Substitutions at the interface between a helical minibinder and a bacterial peptidase

The target is a bacterial peptidase, or possibly one domain of it.

Target sequence: MIRSFRHKGLRRFFEDDEASKLPADMLERIRTILSFLDAASKIEELDQPSFRLHPLKGRLRGLWAITVRANWRIVFGFEDGGAIDVDFMDYH

Starting minibinder, 83 residues: SLREKEVAYLRGLFEVVDRIIAKPSASADIKRQLRISKRNSERLARGGTAEAVEQFRRALARRLKGLDPEGRRLVEEVRRRAQ

Co-folded model of the target and the binder:
Amino acid sequence: MIRSFRHKGLRRFFEDDEASKLPADMLERIRTILSFLDAASKIEELDQPSFRLHPLKGRLRGLWAITVRANWRIVFGFEDGGAIDVDFMDYH
Amino acid sequence: SLREKEVAYLRGLFEVVDRIIAKPSASADIKRQLRISKRNSERLARGGTAEAVEQFRRALARRLKGLDPEGRRLVEEVRRRAQ
């Protein structure tokens, strides 16, 4: 379940199928990732090889990352069986 | 084939989603979440690998079982038909 979004463009894409705020060449990948986030009730259900799921460190400690492509990530918290504060960022 | 079996199983779960959405007792928030989930997963049924379809199918089944006792019963019926 996705409980909240930090990134407004992701929220509009997920809820309303509005894609204008997202890179067009990443849309199908982003939709796939959001579908898995929405279905997941445990973090292990997101542990797919192509996702490269991993915990973040430093200032983003306590969050998880999934690779969209290159340096682009979907970053989120996971609490009470749901993804929270789902964000999309270029992360190094 | 394994992929065909997983796709048929996932499509059986779409029928469970439709049945839950049709219930007057389901909250608007649950109906919205399930409609979005079904739309997004329909692409995986058409284009995903067998492994990806299986993983999404398992995740969706677990979510549906957690919603209410009828969802649990319907998911078990789909599982039996898929075996």

The site is mostly helical. Target S35, F36 and A39 form an uncharged patch, with E28, R31 and T32 earlier along the chain and D38, E45 and Q48 nearby. Target F14, E15, D16 and D17 form a second, largely acidic patch. The binder meets this surface with helices 2 and 3.

All structures and changes in binding described here are computed from models of the interface, and none is measured. Each design is made from, and compared with, the template, meaning the best design so far. Substitutions are always in the binder, and target residues are labelled as such.

1. R39E and N40H alter helix 2 beside target R31, where R39 lies close to a like charge and N40 rests against the side chain. Predicted affinity is much lower, and the starting design remains the template. No reliable pose emerges. A glutamate might be expected to relieve the repulsion, but any such benefit fails to rescue this pair.

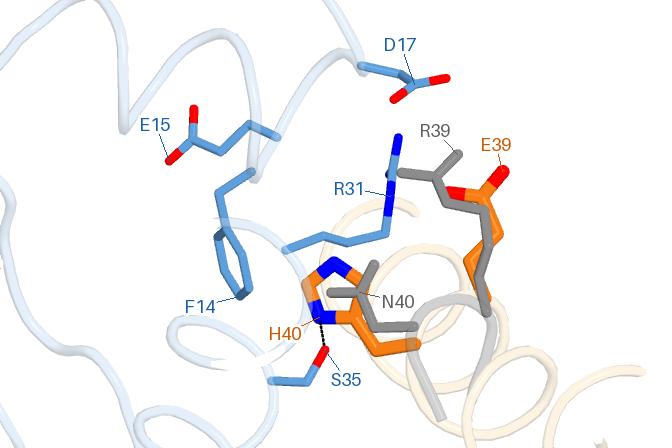
R39E and N40H near target R31 and S35, with old side chains gray, new ones orange and target residues blue. Each close-up shows one of several predicted models, with close polar atoms joined by dashes; a bond that most other predictions lack is treated as absent in the text.

2. R43D, Q55D and R63M replace residues that form, respectively, a salt bridge to target E28, a hydrogen bond to target Q48, and both kinds of bond to target D38. The calculation strongly disfavors the set, and the binder's placement becomes uncertain. Removing positive charges and adding negative ones probably suits these acidic partners poorly.

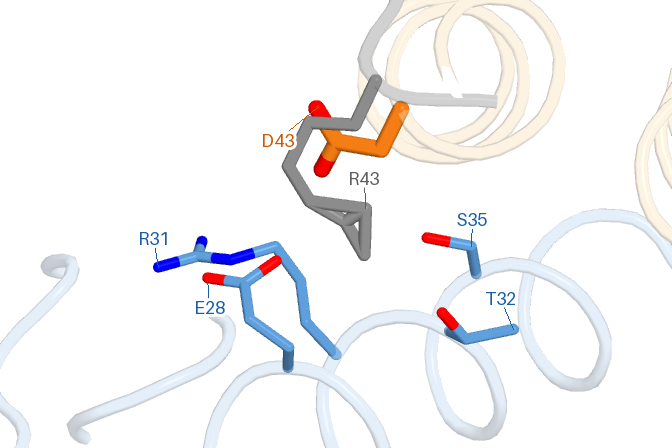
R43D laid onto the template pose, beside target E28, R31 and T32.

3. V17A changes a helix 1 residue with no persistent target contact. It comes with R32M, at an arginine paired with target E15 and D16, and N40D, next to target R31. Predicted binding is greatly reduced, with no dependable pose. Methionine cannot form the salt bridges, a plausible cost, although the three effects cannot be separated.

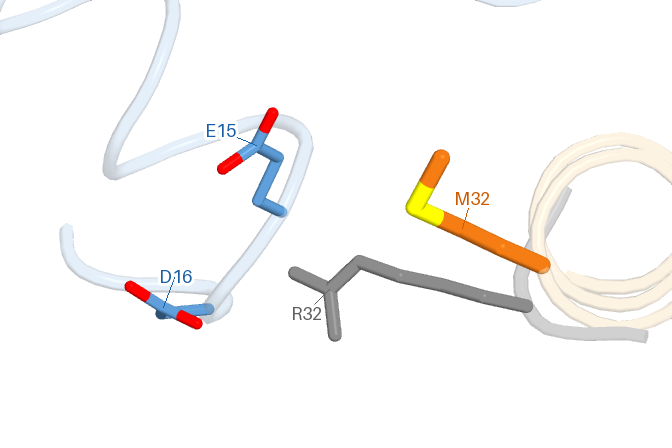
R32M superimposed on the template pose, with target E15 and D16.

4. R43Y and L44I change neighbors on helix 2. R43 pairs with target E28 while lying against the like-charged target R31, and L44 contacts target F36. Predicted affinity is much higher, and this design becomes the template. Y43 lies along target R31 and T32, hydrogen bonding to T32 and the E28 backbone, while I44 stays on target F36. Binder N40, Q55 and R62 gain hydrogen bonds, and S37 loses its bond to target D38. Relief of repulsion or better seating of the helices could explain the gain, but neither substitution is tested alone.

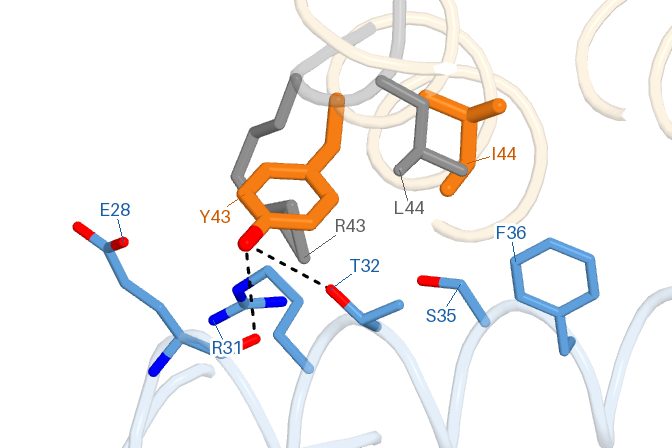
R43Y and L44I with target E28, R31, T32 and F36.

5. F56Y and A59W enlarge two residues of helix 3. F56 covers target S35, F36 and A39, and A59 also meets target A39. The predicted effect is strongly negative. The complex has no well-defined arrangement, perhaps because this closely fitting patch has no room for an added hydroxyl, an indole ring, or both.

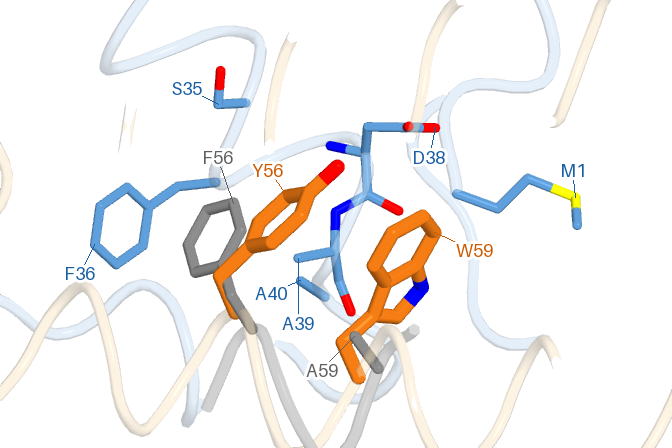
F56Y and A59W near target S35, F36 and A39.

6. F56Y, over the same patch, is now paired with R39M. In the template, R39 hydrogen bonds to the backbone of target F14 and remains near target R31. The pair is predicted to weaken binding greatly, and again the pose is unreliable. The shared tyrosine falls under suspicion, since burying a hydroxyl without a partner is costly, but it is never the only change.

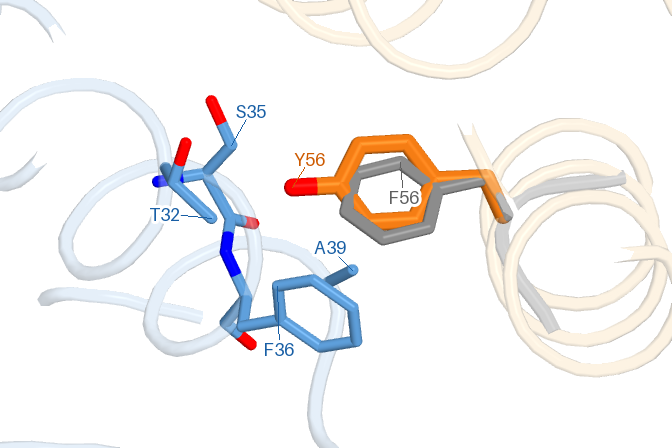
F56Y placed on the template pose, against target S35, F36 and A39.

7. R39Y and F56K vary the same two positions, one bonded to the target F14 backbone and the other spread over the uncharged patch. Predicted affinity is far lower, and the template is retained. No trustworthy pose is available, but a charged, flexible lysine seems a poor replacement for a phenyl ring on this surface. Losing R39 may add to the cost.

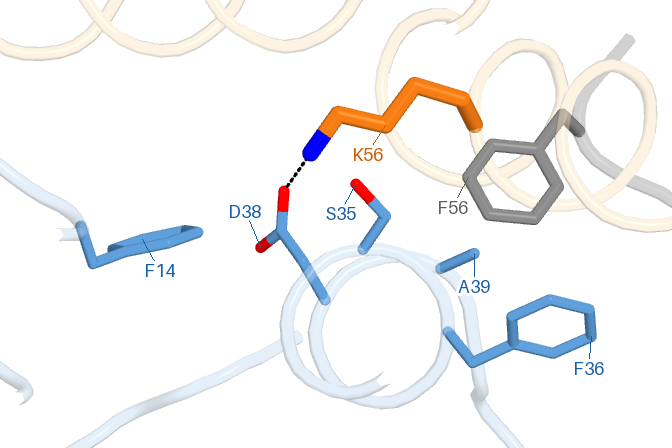
F56K beside target S35, F36, D38 and A39.

8. A52Q and Q55L lie on helix 3. A52 only grazes target F36, while Q55 leans on that ring and hydrogen bonds to the target E45 backbone. Predicted binding is improved, and both substitutions enter the template. Q52 reaches target F36 and bonds to target Q48, L55 contacts target F36 and E45, and R39 gains a salt bridge to target D17. Fuller coverage of the aromatic ring probably outweighs the lost hydrogen bonds, including that from R62 to target S41.

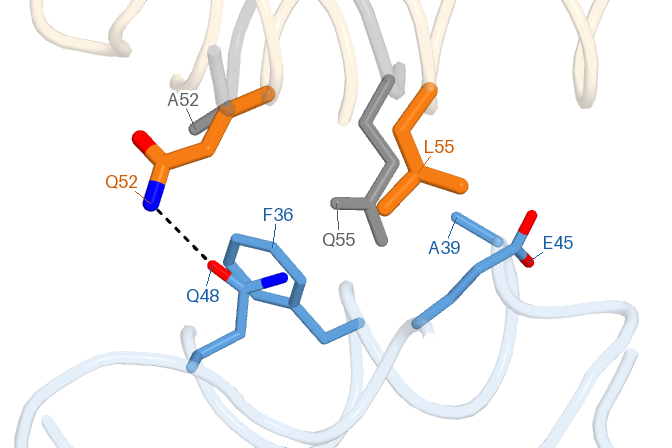
A52Q and Q55L around target F36, E45 and Q48.

9. I36S shortens a side chain that rests on target F14 and E15, and R62M replaces a hydrogen bond donor to the target A39 backbone. The calculation disfavors this design. S36 scarcely reaches target F14, and M62 makes no lasting contact. R32 also loses its salt bridge to target E15, and R39 its links to target F14 and D17, suggesting that isoleucine helps seat this stretch of helix 2.

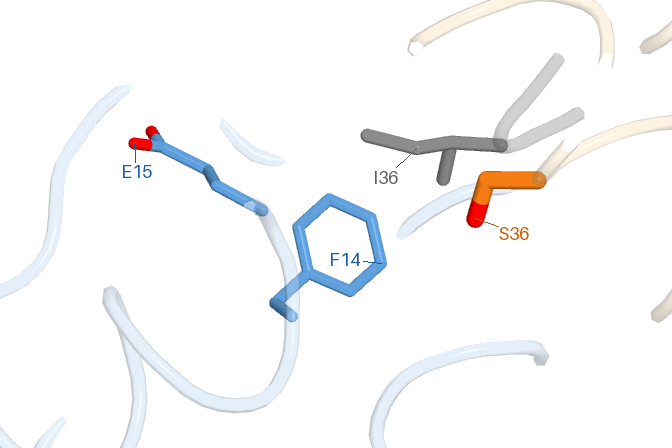
I36S opposite target F14 and E15.

10. I30T, R32K and Y43R all fall in helix 2. I30 has no regular target partner, R32 pairs with target E15, and Y43 by now only brushes target T32. The predicted effect is positive, making this the new template. K32 bridges target E15 and D16, while T30 stays out of contact. R43 pairs with target E28 and bonds to target T32, despite lying against target R31. These contacts may outweigh the loss of the links from R39 to target D17 and from N40 to target S35. The tyrosine from design 4 is evidently dispensable in this setting.

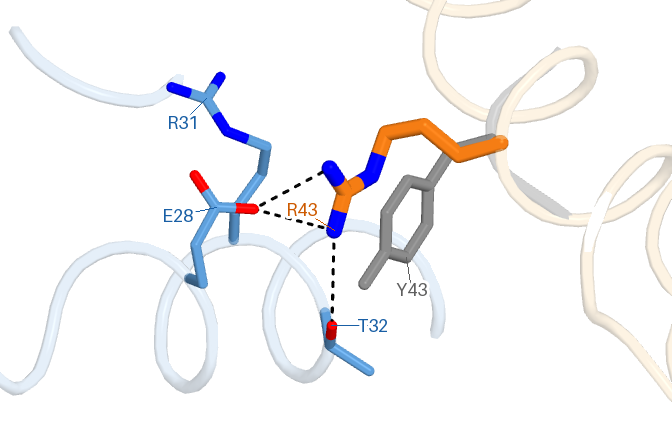
Y43R among target E28, R31 and T32.

11. N40A, Q52A and F56L make three side chains smaller. N40 contacts target S35, Q52 engages target F36 and Q48, and F56 spans the uncharged patch. Predicted binding is sharply reduced. A40 and A52 still touch target S35 and F36, respectively, but the bond to target Q48 is gone, and L56 only skims target S35 and A39. Leucine probably cannot fill the space left by the ring.

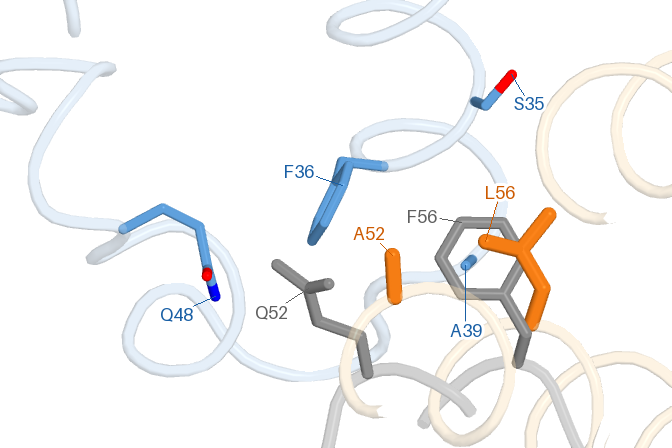
F56L and Q52A with target S35, F36, A39 and Q48.

12. L55V and F56A trim adjacent residues that both lie on target F36 and A39. The pair is heavily disfavored by the calculation. V55 keeps those contacts but no longer reaches target E45, and A56 has no stable contact. The links from K32 to target E15 and from R43 to target T32 also lapse. As in design 11, lost nonpolar packing is the likely cause.

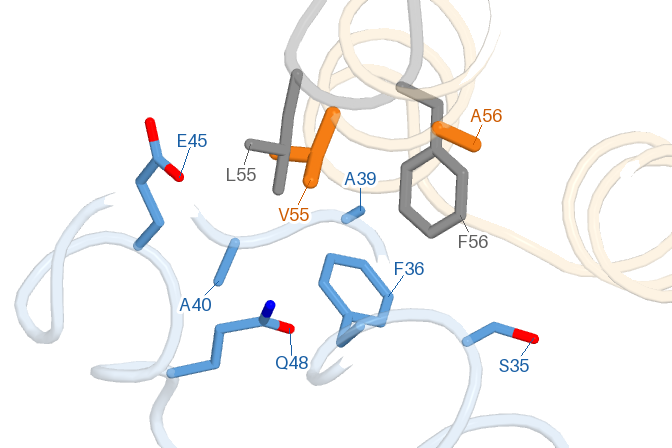
L55V and F56A facing target S35, F36, A39 and E45.

13. K31R changes a residue with no consistent target contact, and S37A one that lightly touches target D38. Predicted binding is essentially unchanged, so the template stands. Neither new side chain engages the target, and the serine hydroxyl appears to contribute little here.

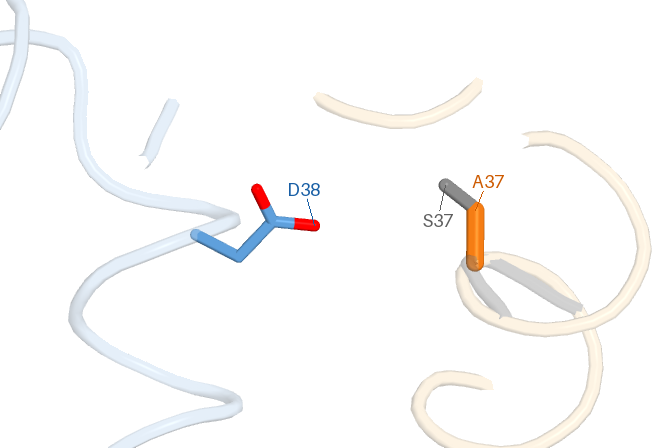
S37A next to target D38.

14. L55Y replaces the leucine on target F36, A39 and E45, and R63K the arginine paired with target D38. Predicted affinity is much lower. Yet Y55 retains the packing and adds hydrogen bonds to target E45 and the A40 backbone, and K63 keeps the salt bridge. Binder S37 and N40 also gain hydrogen bonds, while K32, I44 and Q52 lose their links to target D16, F36 and Q48, respectively. The larger ring may shift the binder, but the contacts do not readily explain so large a loss.

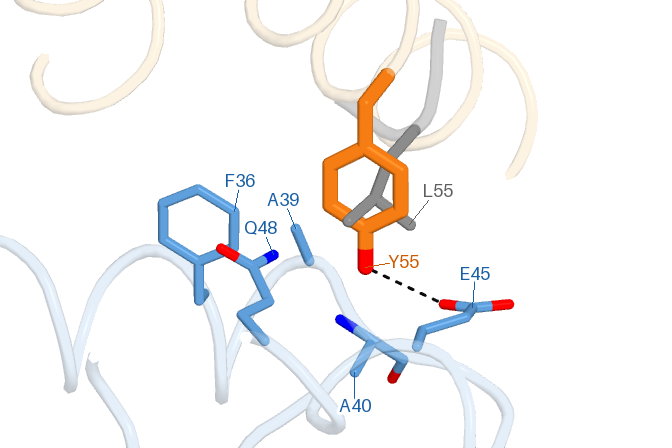
L55Y with target F36, A39, A40 and E45.

15. A8R alters a helix 1 position without a regular target partner, and K32R replaces the lysine that bridges target E15 and D16. The predicted effect is about neutral, and neither substitution is kept. R32 pairs with target E15 alone, which suggests that a positive charge here matters more than the bridge to target D16.

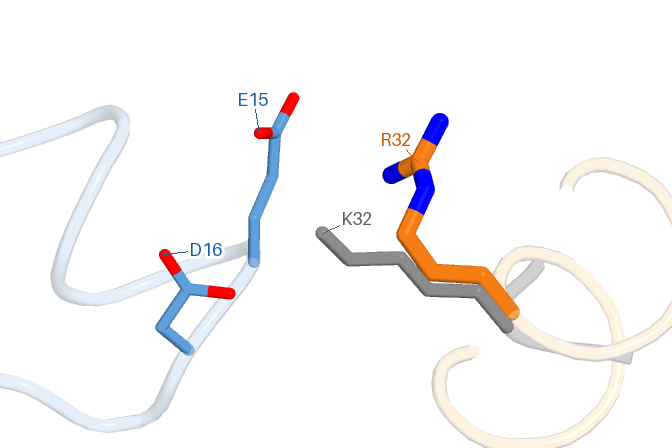
K32R beside target E15 and D16.

16. Q52L, L55K and R62L run along helix 3. Q52 bonds to target Q48 and shares target F36 with L55, while R62 bonds to the target A39 backbone. Together they are predicted to weaken binding severely. L52 still meets target F36 but cannot make the hydrogen bond, K55 hardly reaches target Q48, and L62 disengages. N40 regains its bond to target S35, probably small compensation for the lost packing and polar links.

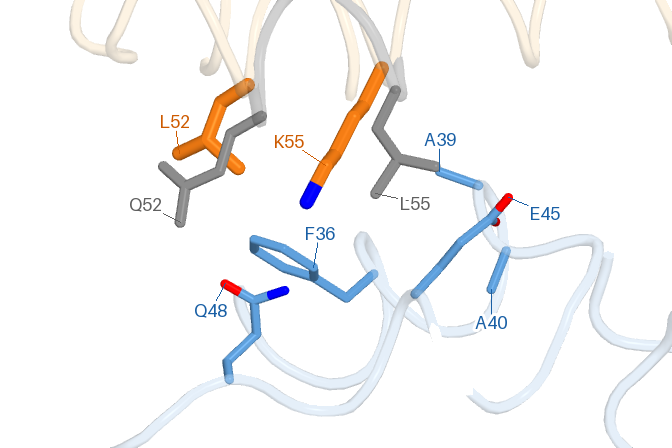
Q52L and L55K near target F36, E45 and Q48.

17. K31R and K32R exchange two lysines, the first without a lasting target contact and the second paired with target E15 and D16. Predicted affinity stays about level, and the template is unchanged. R32 again keeps the salt bridge to target E15, and binder R31 finds no partner. Either basic residue seems to serve at position 32.

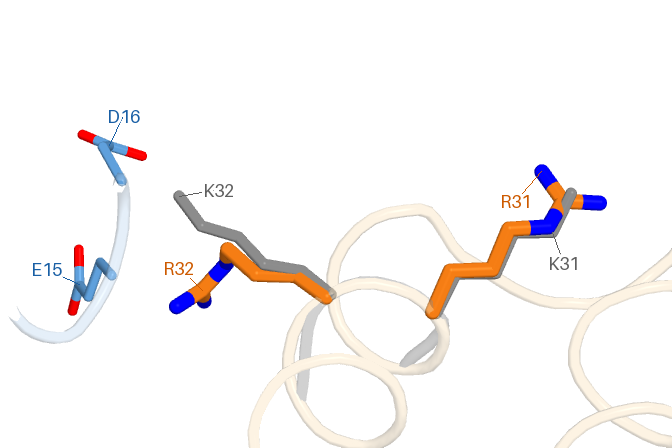
K31R and K32R shown with target E15 and D16.

18. N40I and A59W put larger nonpolar groups where N40 touches target S35 and A59 touches target A39. The predicted effect is strongly negative. The binder adopts a different pose, with I40 on target F36, A39 and A40, and W59 on target T32, F36 and F51. Together with design 5, this suggests that tryptophan does not fit at position 59 in the original arrangement, although neither design isolates it.

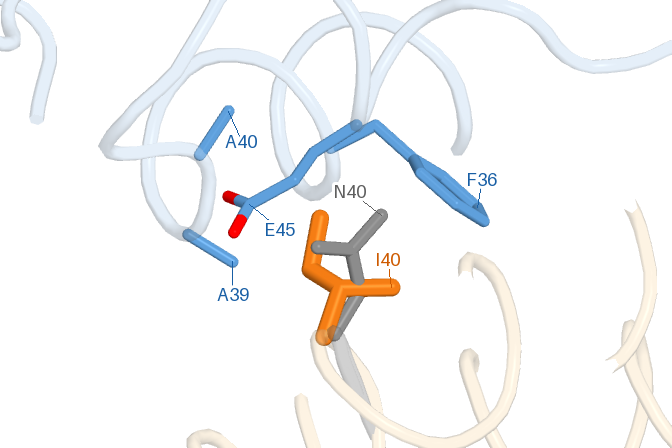
N40I near target F36, A39 and A40, with the template binder laid onto the new pose.

The best design overall is design 10, whose predicted affinity is much higher than that of the start. It carries I30T, R32K, L44I, A52Q and Q55L, with arginine again at position 43.

Final sequence: SLREKEVAYLRGLFEVVDRIIAKPSASADTKKQLRISKRNSERIARGGTAEQVELFRRALARRLKGLDPEGRRLVEEVRRRAQ

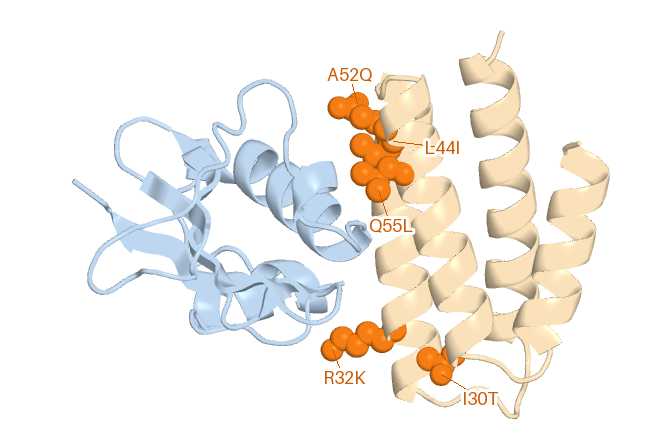
The whole final complex, with the target pale blue, the binder pale orange and side chains that differ from the start as orange spheres.

The predictions favor a binder that closely covers target S35, F36 and A39. Binder F56 is central, supported by leucine at 55, isoleucine at 44, asparagine at 40 and a small alanine at 59. Glutamine at 52 both covers target F36 and bonds to target Q48. A second nonpolar contact comes from I36, against target F14 and E15.

Around this packing, the predictions favor basic side chains: lysine or arginine at 32 for target E15, and arginines at 43 for target E28, at 63 for target D38 and at 62 for the target A39 backbone. R39 is also best retained, despite its nearness to target R31. They disfavor designs that replace F56, put a smaller, charged or aromatic residue at 55, crowd position 59, or exchange the basic contacts for neutral or acidic ones. Because every design combines substitutions, these preferences are firmer as a pattern than at any single position.